The target is a DUF3010 domain-containing protein.

Target sequence: MRVLGVEIASKDINIALLETQNGMFYLPECRARKLTCHNVDKSSDLQYFQKSVAKLIEDYKIDQIVIRERMRKGKFAGSAEGFKLEAVLQLIHQCEVVLMNSATQSAIAKKFPMTIPFAETGLKKFQQQAFEVAYAQLSDPTGRVEQARQYEIAKRKERREERREEETDED

Starting minibinder sequence: MRRPPPPGRLFFISPNGDAEEQKRRLRLMYREYRRLIREGGADKRRLRRRARRVLLSQFRRYRGEGREEIERLIEEFIRSLDRL

In silico complex, binder last:
């Protein structure tokens, strides 16, 4: 399974290609490291950006795109330009496009730490987040880590409600 | 049969799986690097050095059962690759 990891940075996307087969990771040769949408307010530029990504999917036989989800609010919220590019990528139909939030990515990385340092990849430093989200997606392709997290959150909420009800009944 | 990817010169294993699965993955990884080094021509020395670094990284990062056996296996693979 070959995955394109994506980190959106303003009007750019940083990308990294990663493949898994038989429990092994392969870093395919890929000349593309970043793509830019020059003017996100111009429909022809957005269309050209989307076509450029579609061409990457075809040329590199990409099975899935995984995008590192950005915060919507707060000091570190993603830019409006970035969310436009996110939407353009999500409209691509040539392969599956998924978002991964930072909490899920961190939980996967804790359970399945990389067995090599990033420097060994030969990728540029600005590609590191794109590579790591691709690694996380390929390490937990069925979402087992997120499912387990949601189960434990639901169990804690249920126990908290039971204690609250017990305290009320005592009085 | 799925066509192998274009030659990426980097392979590494996932840390998931039990000790038997990790040994099978290390043997597969060794076979892939051995093949690349034999076919590497002018790149043999660079490929050998890369394979050694990756194998040592696997050892440093392994935390599962059978660590001593995994360590011995990696040492054997490195010695074998150095003779290519």
């Amino acid at each position: 399974m070959r995955v394109l990891g994506v980190e959106i940075a303003s009007k750019d996307i940083n990308i990294a290609l990663l493949e898994t087969q038989n429990g092994m990771f392969y870093l395919p040769e890929c000349r593309a490291r970043k793509l830019t949408c020059h003017n996100v307010d111009k429909s022809s530029d957005l269309q050209y950006f989307q076509k450029s990504v579609a061409k990457l999917i075809e040329d590199y036989k990409i099975d899935q795109i995984v995008i590192r989800e950005r915060m919507r609010k707060g000091k570190f919220a993603g830019s409006a330009e970035g969310f436009k590019l996110e939407a353009v990528l999500q409209l691509i139909h040539q392969c599956e496009v998924v978002l991964m939030n930072s909490a899920t990515q961190s939980a996967i990385a804790k359970k399945f730490p990389m067995t090599i340092p990033f420097a060994e990849t030969g990728l540029k430093k600005f590609q590191q987040q794109a590579f790591e989200v691709a690694y996380a997606q390929l390490s937990d392709p069925t979402g087992r880590v997120e499912q387990a997290r949601q189960y434990e959150i639901a169990k804690r909420k249920e126990r908290r409600e039971e204690r609250r009800e017990e305290e009320t009944d005592e009085d | 049969m799925r066509r192998p990817p274009p030659p990426g010169r980097l392979f590494f294993i996932s840390p998931n799986g039990d000790a038997e699965e990790q040994k099978r993955r290390l043997r597969l990884m060794y076979r892939e690097y051995r093949r690349l080094i034999r076919e590497g021509g002018a790149d043999k020395r660079r490929l050998r050095r890369r394979a050694r670094r990756v194998l040592l990284s696997q050892f440093r990062r392994y935390r599962g059962e059978g660590r001593e056996e995994i360590e011995r296996l990696i040492e054997e693979f490195i010695r074998s690759l150095d003779r290519l």

All structures and binding outcomes here are predictions from modelled complexes, not measurements.

Is Pro7Glu + Phe12Val likely to make the binder stickier toward the target?

Prediction: No, far less sticky than the baseline, meaning the best design so far. Binder Pro7 only grazes the target, but Phe12, on the binder's strand, nestles among target Leu18, Phe25, Ile116, Phe131 and Tyr135. Valine probably underfills this hydrophobic patch, though no reliable complex emerges.

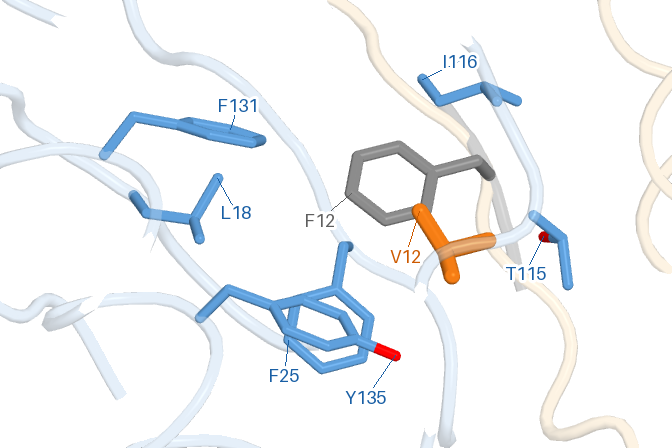
Phe12Val, old side chain gray and new orange, with target residues including Phe25, Ile116 and Tyr135 in blue. Throughout, dashed lines are the polar contacts of just the one model drawn; some don't hold up in repeat predictions, and the text doesn't count them.

Is binding preserved in the Phe12Gln + Met29Leu variant?

Prediction: No, it is reduced. Gln12 keeps the backbone pairing with target Phe25 but trades much hydrophobic packing for hydrogen bonds to target Thr115 and Tyr135, apparently a poor exchange. In the binder's first helix, Leu29 only brushes target Met24, where methionine packed.

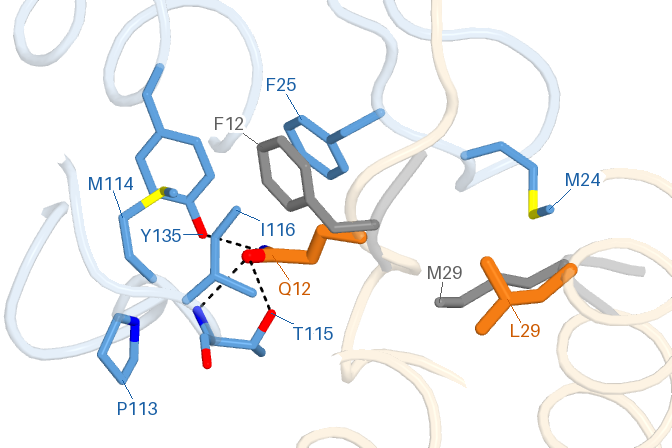
Phe12Gln + Met29Leu near target Met24, Phe25, Thr115 and Tyr135.

Will the target be bound less tightly after Ser14Thr + Arg53Pro?

Prediction: Yes, much less tightly, with no dependable placement. Proline removes the charge that paired with target Glu120 and may break the binder's second helix. Branched threonine could also crowd the loop beside target Gly23.

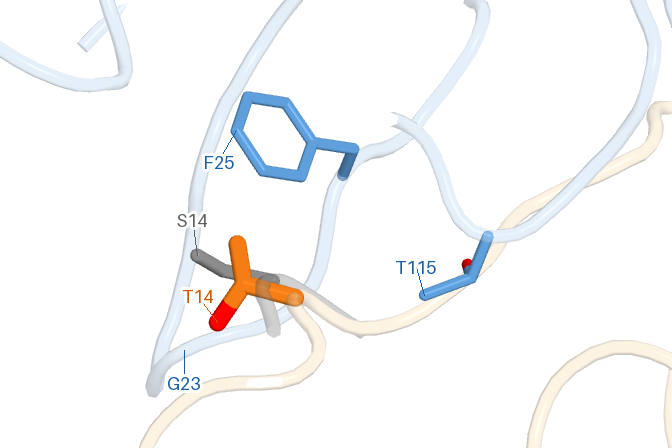
Ser14Thr near target Gly23, Phe25 and Thr115.

True or false: Phe12Pro + Arg25Tyr is expected to strengthen binding.

Prediction: False; binding gets far weaker, and the binder's position is uncertain. Proline lacks both the aromatic ring and a backbone NH, so it probably disrupts strand pairing with target Phe25. Replacing Arg25, which rests against target Gly23, may contribute.

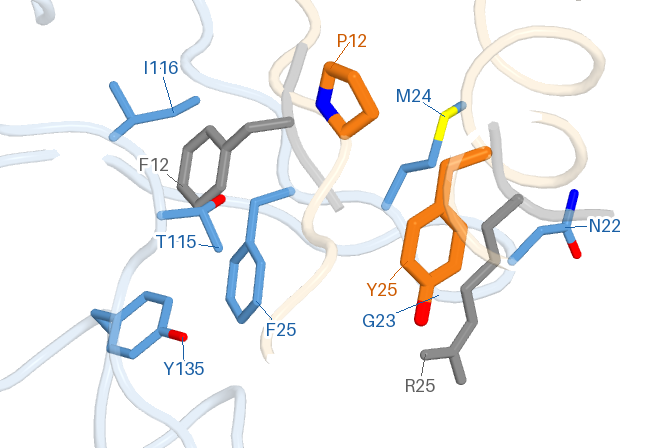
Phe12Pro + Arg25Tyr near target Gly23, Phe25 and Ile116.

How does Ile13Leu + Ser14Met fare against the baseline?

Prediction: It fares far better, and both mutations carry forward. Just past the binder's strand, serine packed only against target Phe25. Methionine spreads across target Thr20, Gly23, Met24 and Phe25, plausibly burying more nonpolar surface. Leu13 keeps isoleucine's backbone hydrogen bond to target Thr115, and its share of the gain is unknown.

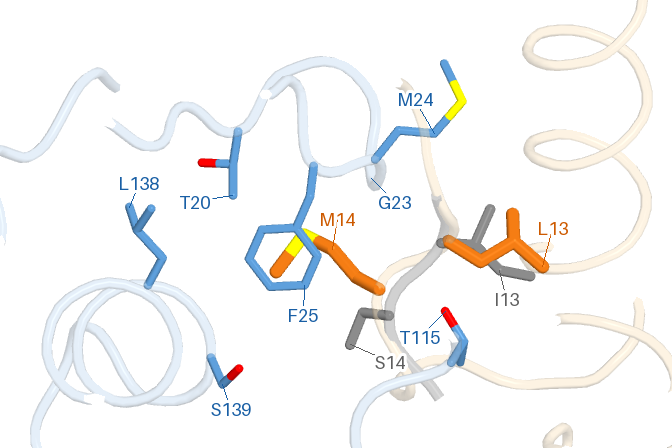
Ile13Leu + Ser14Met near target Thr20, Met24, Phe25 and Thr115.

Is Arg2Asp + Arg53Lys likely to make the binder stickier?

Prediction: No, likely unchanged, so the baseline stays. Binder position 2 has no lasting contact either way. Lys53 loses arginine's salt bridge to target Glu120, while binder Ser57 gains a hydrogen bond there, suggesting the bridge is replaceable.

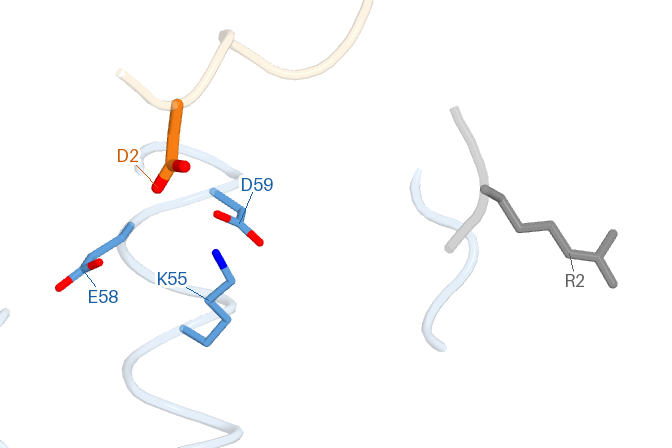
Arg2Asp near target Lys55, Glu58 and Asp59, with the old binder overlaid on the new pose.

Is binding preserved with Arg25Leu + Arg50Ile?

Prediction: No, it is greatly reduced. Arg50 makes a salt bridge with target Glu120 and a hydrogen bond to its backbone, and isoleucine supplies neither. That loss may be responsible, although Leu25, which still lies against target Gly23, could share the blame.

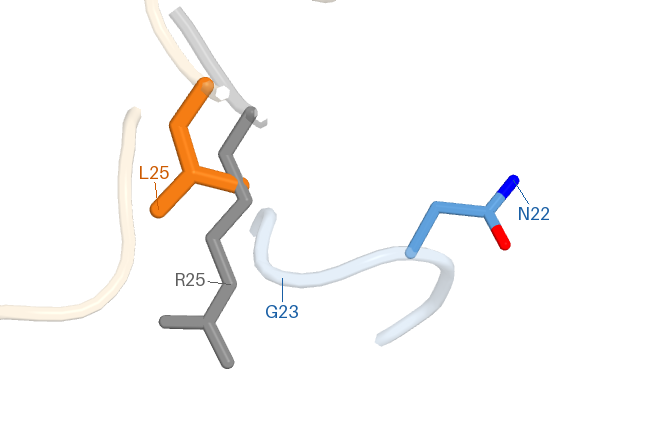
Arg25Leu beside target Asn22 and Gly23.

Will the target be bound less tightly after Leu10Ala + Met29Gln?

Prediction: No, more tightly, and both mutations join the baseline. On the strand, Ala10 gives up leucine's packing against target Leu27 and Glu120, meets target Thr121 and keeps its backbone pairing. Gln29, like methionine, rests on target Met24. Binder Glu32 gains a hydrogen bond to target Tyr26, and binder Phe12 reaches target Met114, so the benefit may come from the interface resettling.

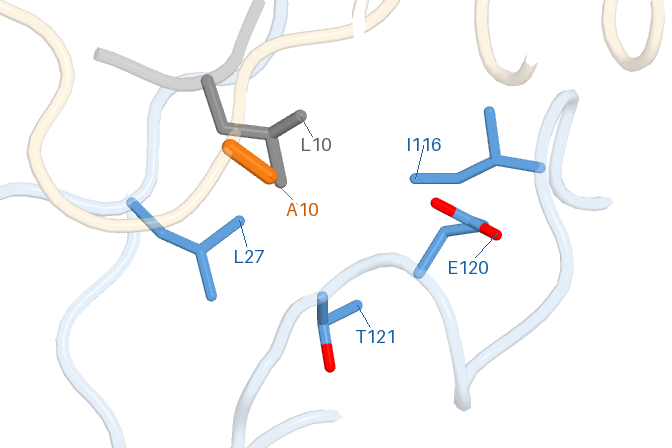
Leu10Ala near target Leu27, Ile116, Glu120 and Thr121.

True or false: Pro4Phe + Arg25Leu is expected to strengthen binding.

Prediction: False; binding gets much weaker. In this baseline, Arg25 donates a hydrogen bond to the backbone of target Gly23, which leucine's side chain cannot do. Phe4 reaches from the binder's opening loop onto target Tyr26, while binder Glu32 loses its bond there. Either polar loss could matter.

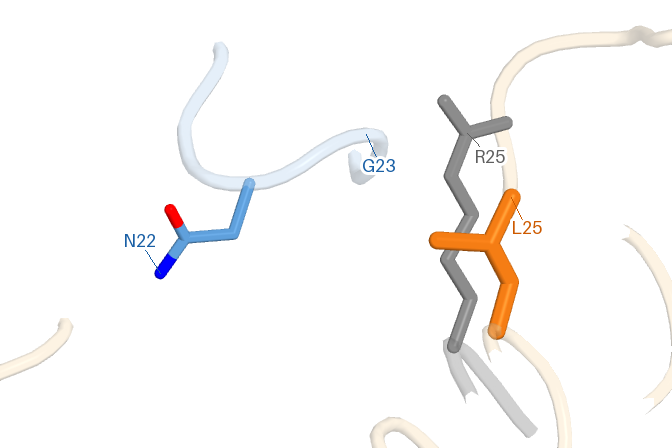
Arg25Leu beside target Asn22 and Gly23.

How does Arg9Tyr + Met14Ser compare with the baseline?

Prediction: It fares far worse. Serine abandons methionine's patch around target Phe25, consistent with a long side chain helping in round five. However, Tyr9 also loses arginine's hydrogen bonds to the backbone of target Leu27 and Cys30, merely leaning on the former.

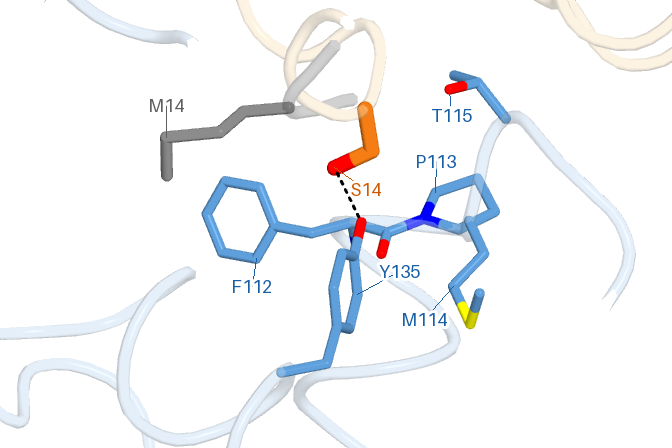
Met14Ser near target Phe112 and Thr115, with the old binder overlaid on the new pose.

Is Gly8Ala + Glu32Phe likely to make the binder stickier?

Prediction: No, likely less sticky. Phe32 lies against target Met24 and Tyr26 but cannot hydrogen-bond to the tyrosine as glutamate did, and the added packing apparently fails to compensate. Binder loop position 8 only skims the target either way.

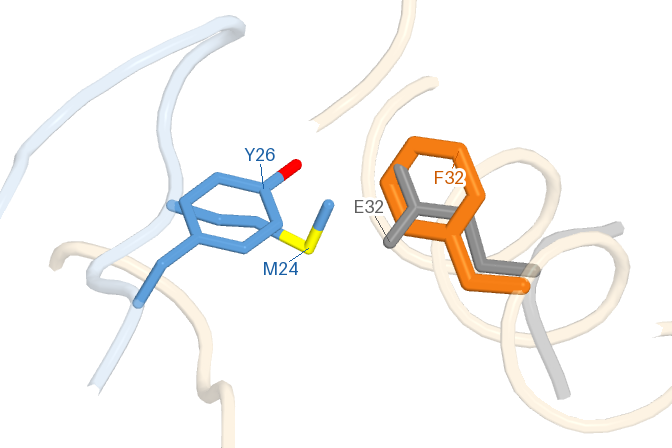
Glu32Phe beside target Met24 and Tyr26.

Is binding preserved in the Arg2Tyr + Arg25Ala variant?

Prediction: No, it is reduced. Ala25 touches target Gly23 and Met24 but loses arginine's hydrogen bond, while Tyr2 makes only glancing contacts. Binder Glu32 and Arg61 also lose hydrogen bonds, which may add to the cost.

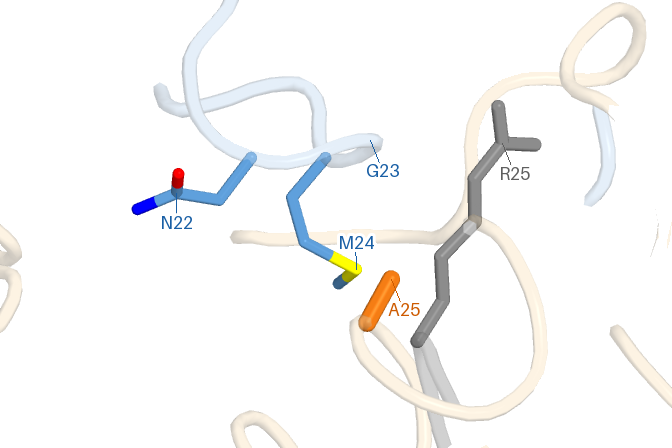
Arg25Ala beside target Asn22, Gly23 and Met24.

Will the target be bound less tightly after Phe12Trp + Met14Leu?

Prediction: Yes, far less tightly. Trp12 newly reaches target Leu18 and Phe131 but leaves target Met114, and Leu14 loses target Met24. Binder Ala10, Glu32 and Arg61 shed contacts too, suggesting that the larger ring or branched leucine disturbs the wider fit.

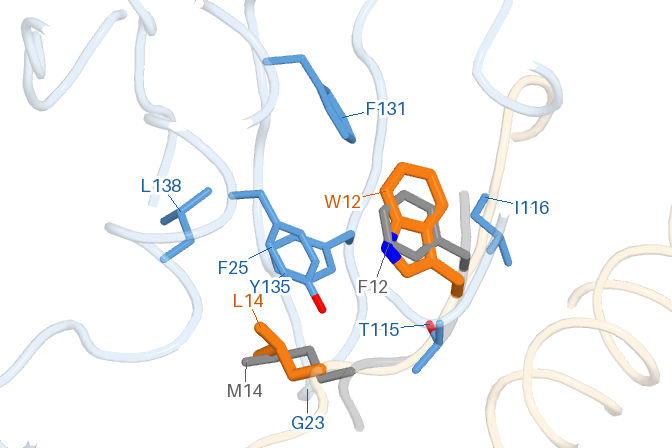
Phe12Trp + Met14Leu near target Gly23, Phe25, Ile116 and Phe131.

True or false: Pro15Tyr + Leu28Ser is expected to strengthen binding.

Prediction: False; binding weakens sharply, leaving no trustworthy complex. Pro15 sits against target Phe112 and may stiffen the binder's loop, while Leu28 covers target Asn22 and Met24. Tyrosine could reshape that loop, and small, polar serine probably covers too little.

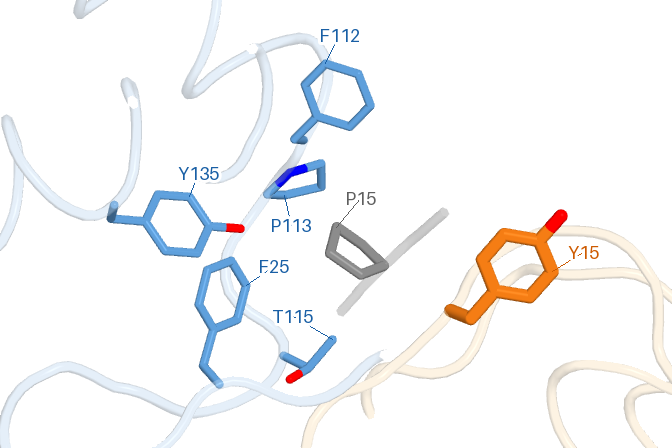
Pro15Tyr near target Phe112, Pro113 and Thr115, with the variant overlaid on the earlier pose.

How does Phe11Leu + Glu32Lys fare against the baseline?

Prediction: It fares much worse, and the binder cannot be placed reliably. Both original residues hold target Tyr26, Phe11 by packing and Glu32 with a hydrogen bond as well. Removing the ring and reversing the charge probably loosens that grip.

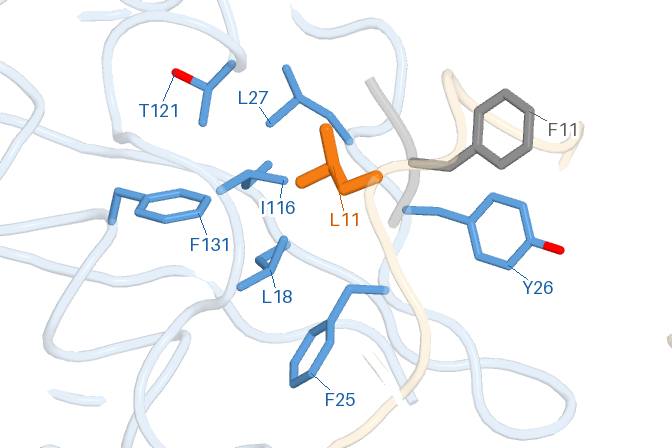
Phe11Leu near target Phe25, Tyr26 and Leu27.

Is Pro4His + Gly8Asp likely to make the binder stickier?

Prediction: No, likely unchanged, and neither mutation is kept. Both loop positions scarcely meet the target before or after, which may explain their tolerance. Binder Ala10 loses its backbone pairing and binder Leu28 its packing; the contacts do not explain why this costs so little.

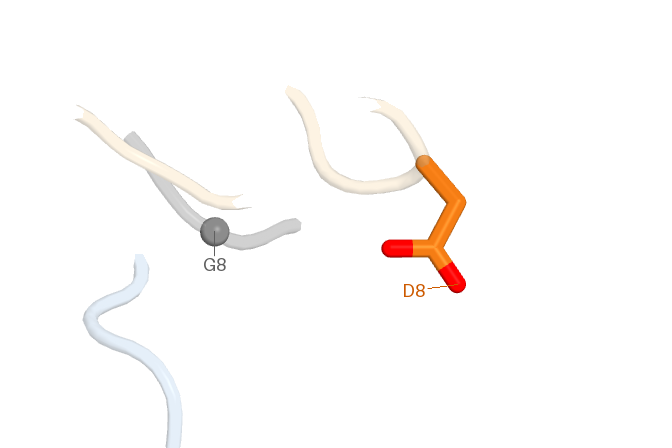
Gly8Asp, with the old binder overlaid on the new pose and no target residue close enough to draw.

Is binding preserved with Met14Arg + Arg61Lys?

Prediction: No, it falls steeply, with no convincing bound arrangement. Arg14 would bring a charge into methionine's largely nonpolar patch. In the second helix, Lys61 may be unable to reproduce arginine's hydrogen bonds to the backbone of both target Met114 and Ile116.

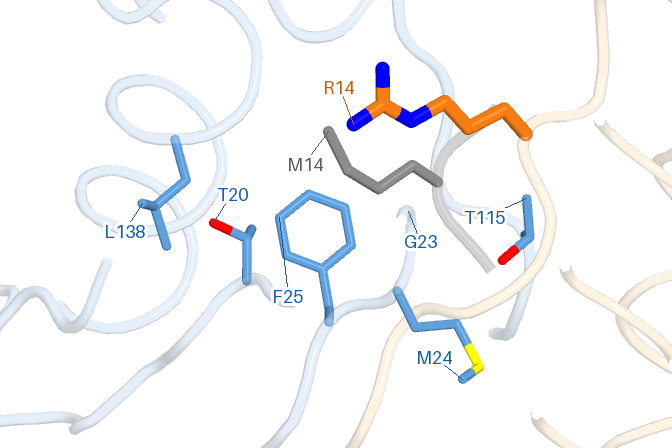
Met14Arg near target Thr20, Met24 and Phe25, with the variant overlaid on the earlier pose.

Which design comes out best?

The design carrying Leu10Ala + Ile13Leu + Ser14Met + Met29Gln is predicted to bind far better than the start, with a confidently modelled interface.

Final sequence: MRRPPPPGRAFFLMPNGDAEEQKRRLRLQYREYRRLIREGGADKRRLRRRARRVLLSQFRRYRGEGREEIERLIEEFIRSLDRL

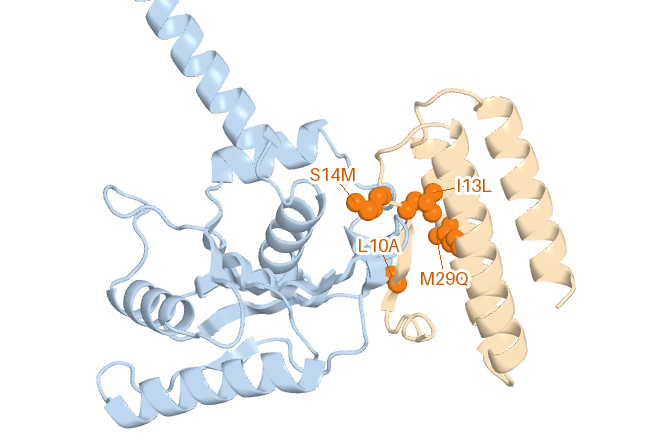
The final complex, target pale blue and binder pale orange, with side chains that differ from the start as orange spheres.

What does this target want from a binder?

Mutations came in pairs, so preferences at single positions are inferences. The predictions favor a binder strand, positions 9 to 13, whose backbone pairs with target Phe25 and Leu27. Along it, alanine suffices at 10, Phe11 meets target Tyr26, Phe12 fills the hydrophobic patch by target Ile116, and leucine suits 13. In the following loop, they favor long, unbranched, nonpolar Met14, with Pro15 against target Phe112.

From the binder's helices, they favor Leu28 and Gln29 against target Met24, along with hydrogen-bonding side chains: Arg25 and Arg61 to the target's backbone, and Glu32 to target Tyr26. Binder Arg50 may also be worth keeping, whereas positions 2, 4, 8 and 53 tolerate some polar replacements.

The predictions disfavor smaller, polar or bulkier residues at binder position 12; short, branched or charged ones at 14; proline within the strand or second helix; and trading the helices' hydrogen bonds for hydrophobic bulk.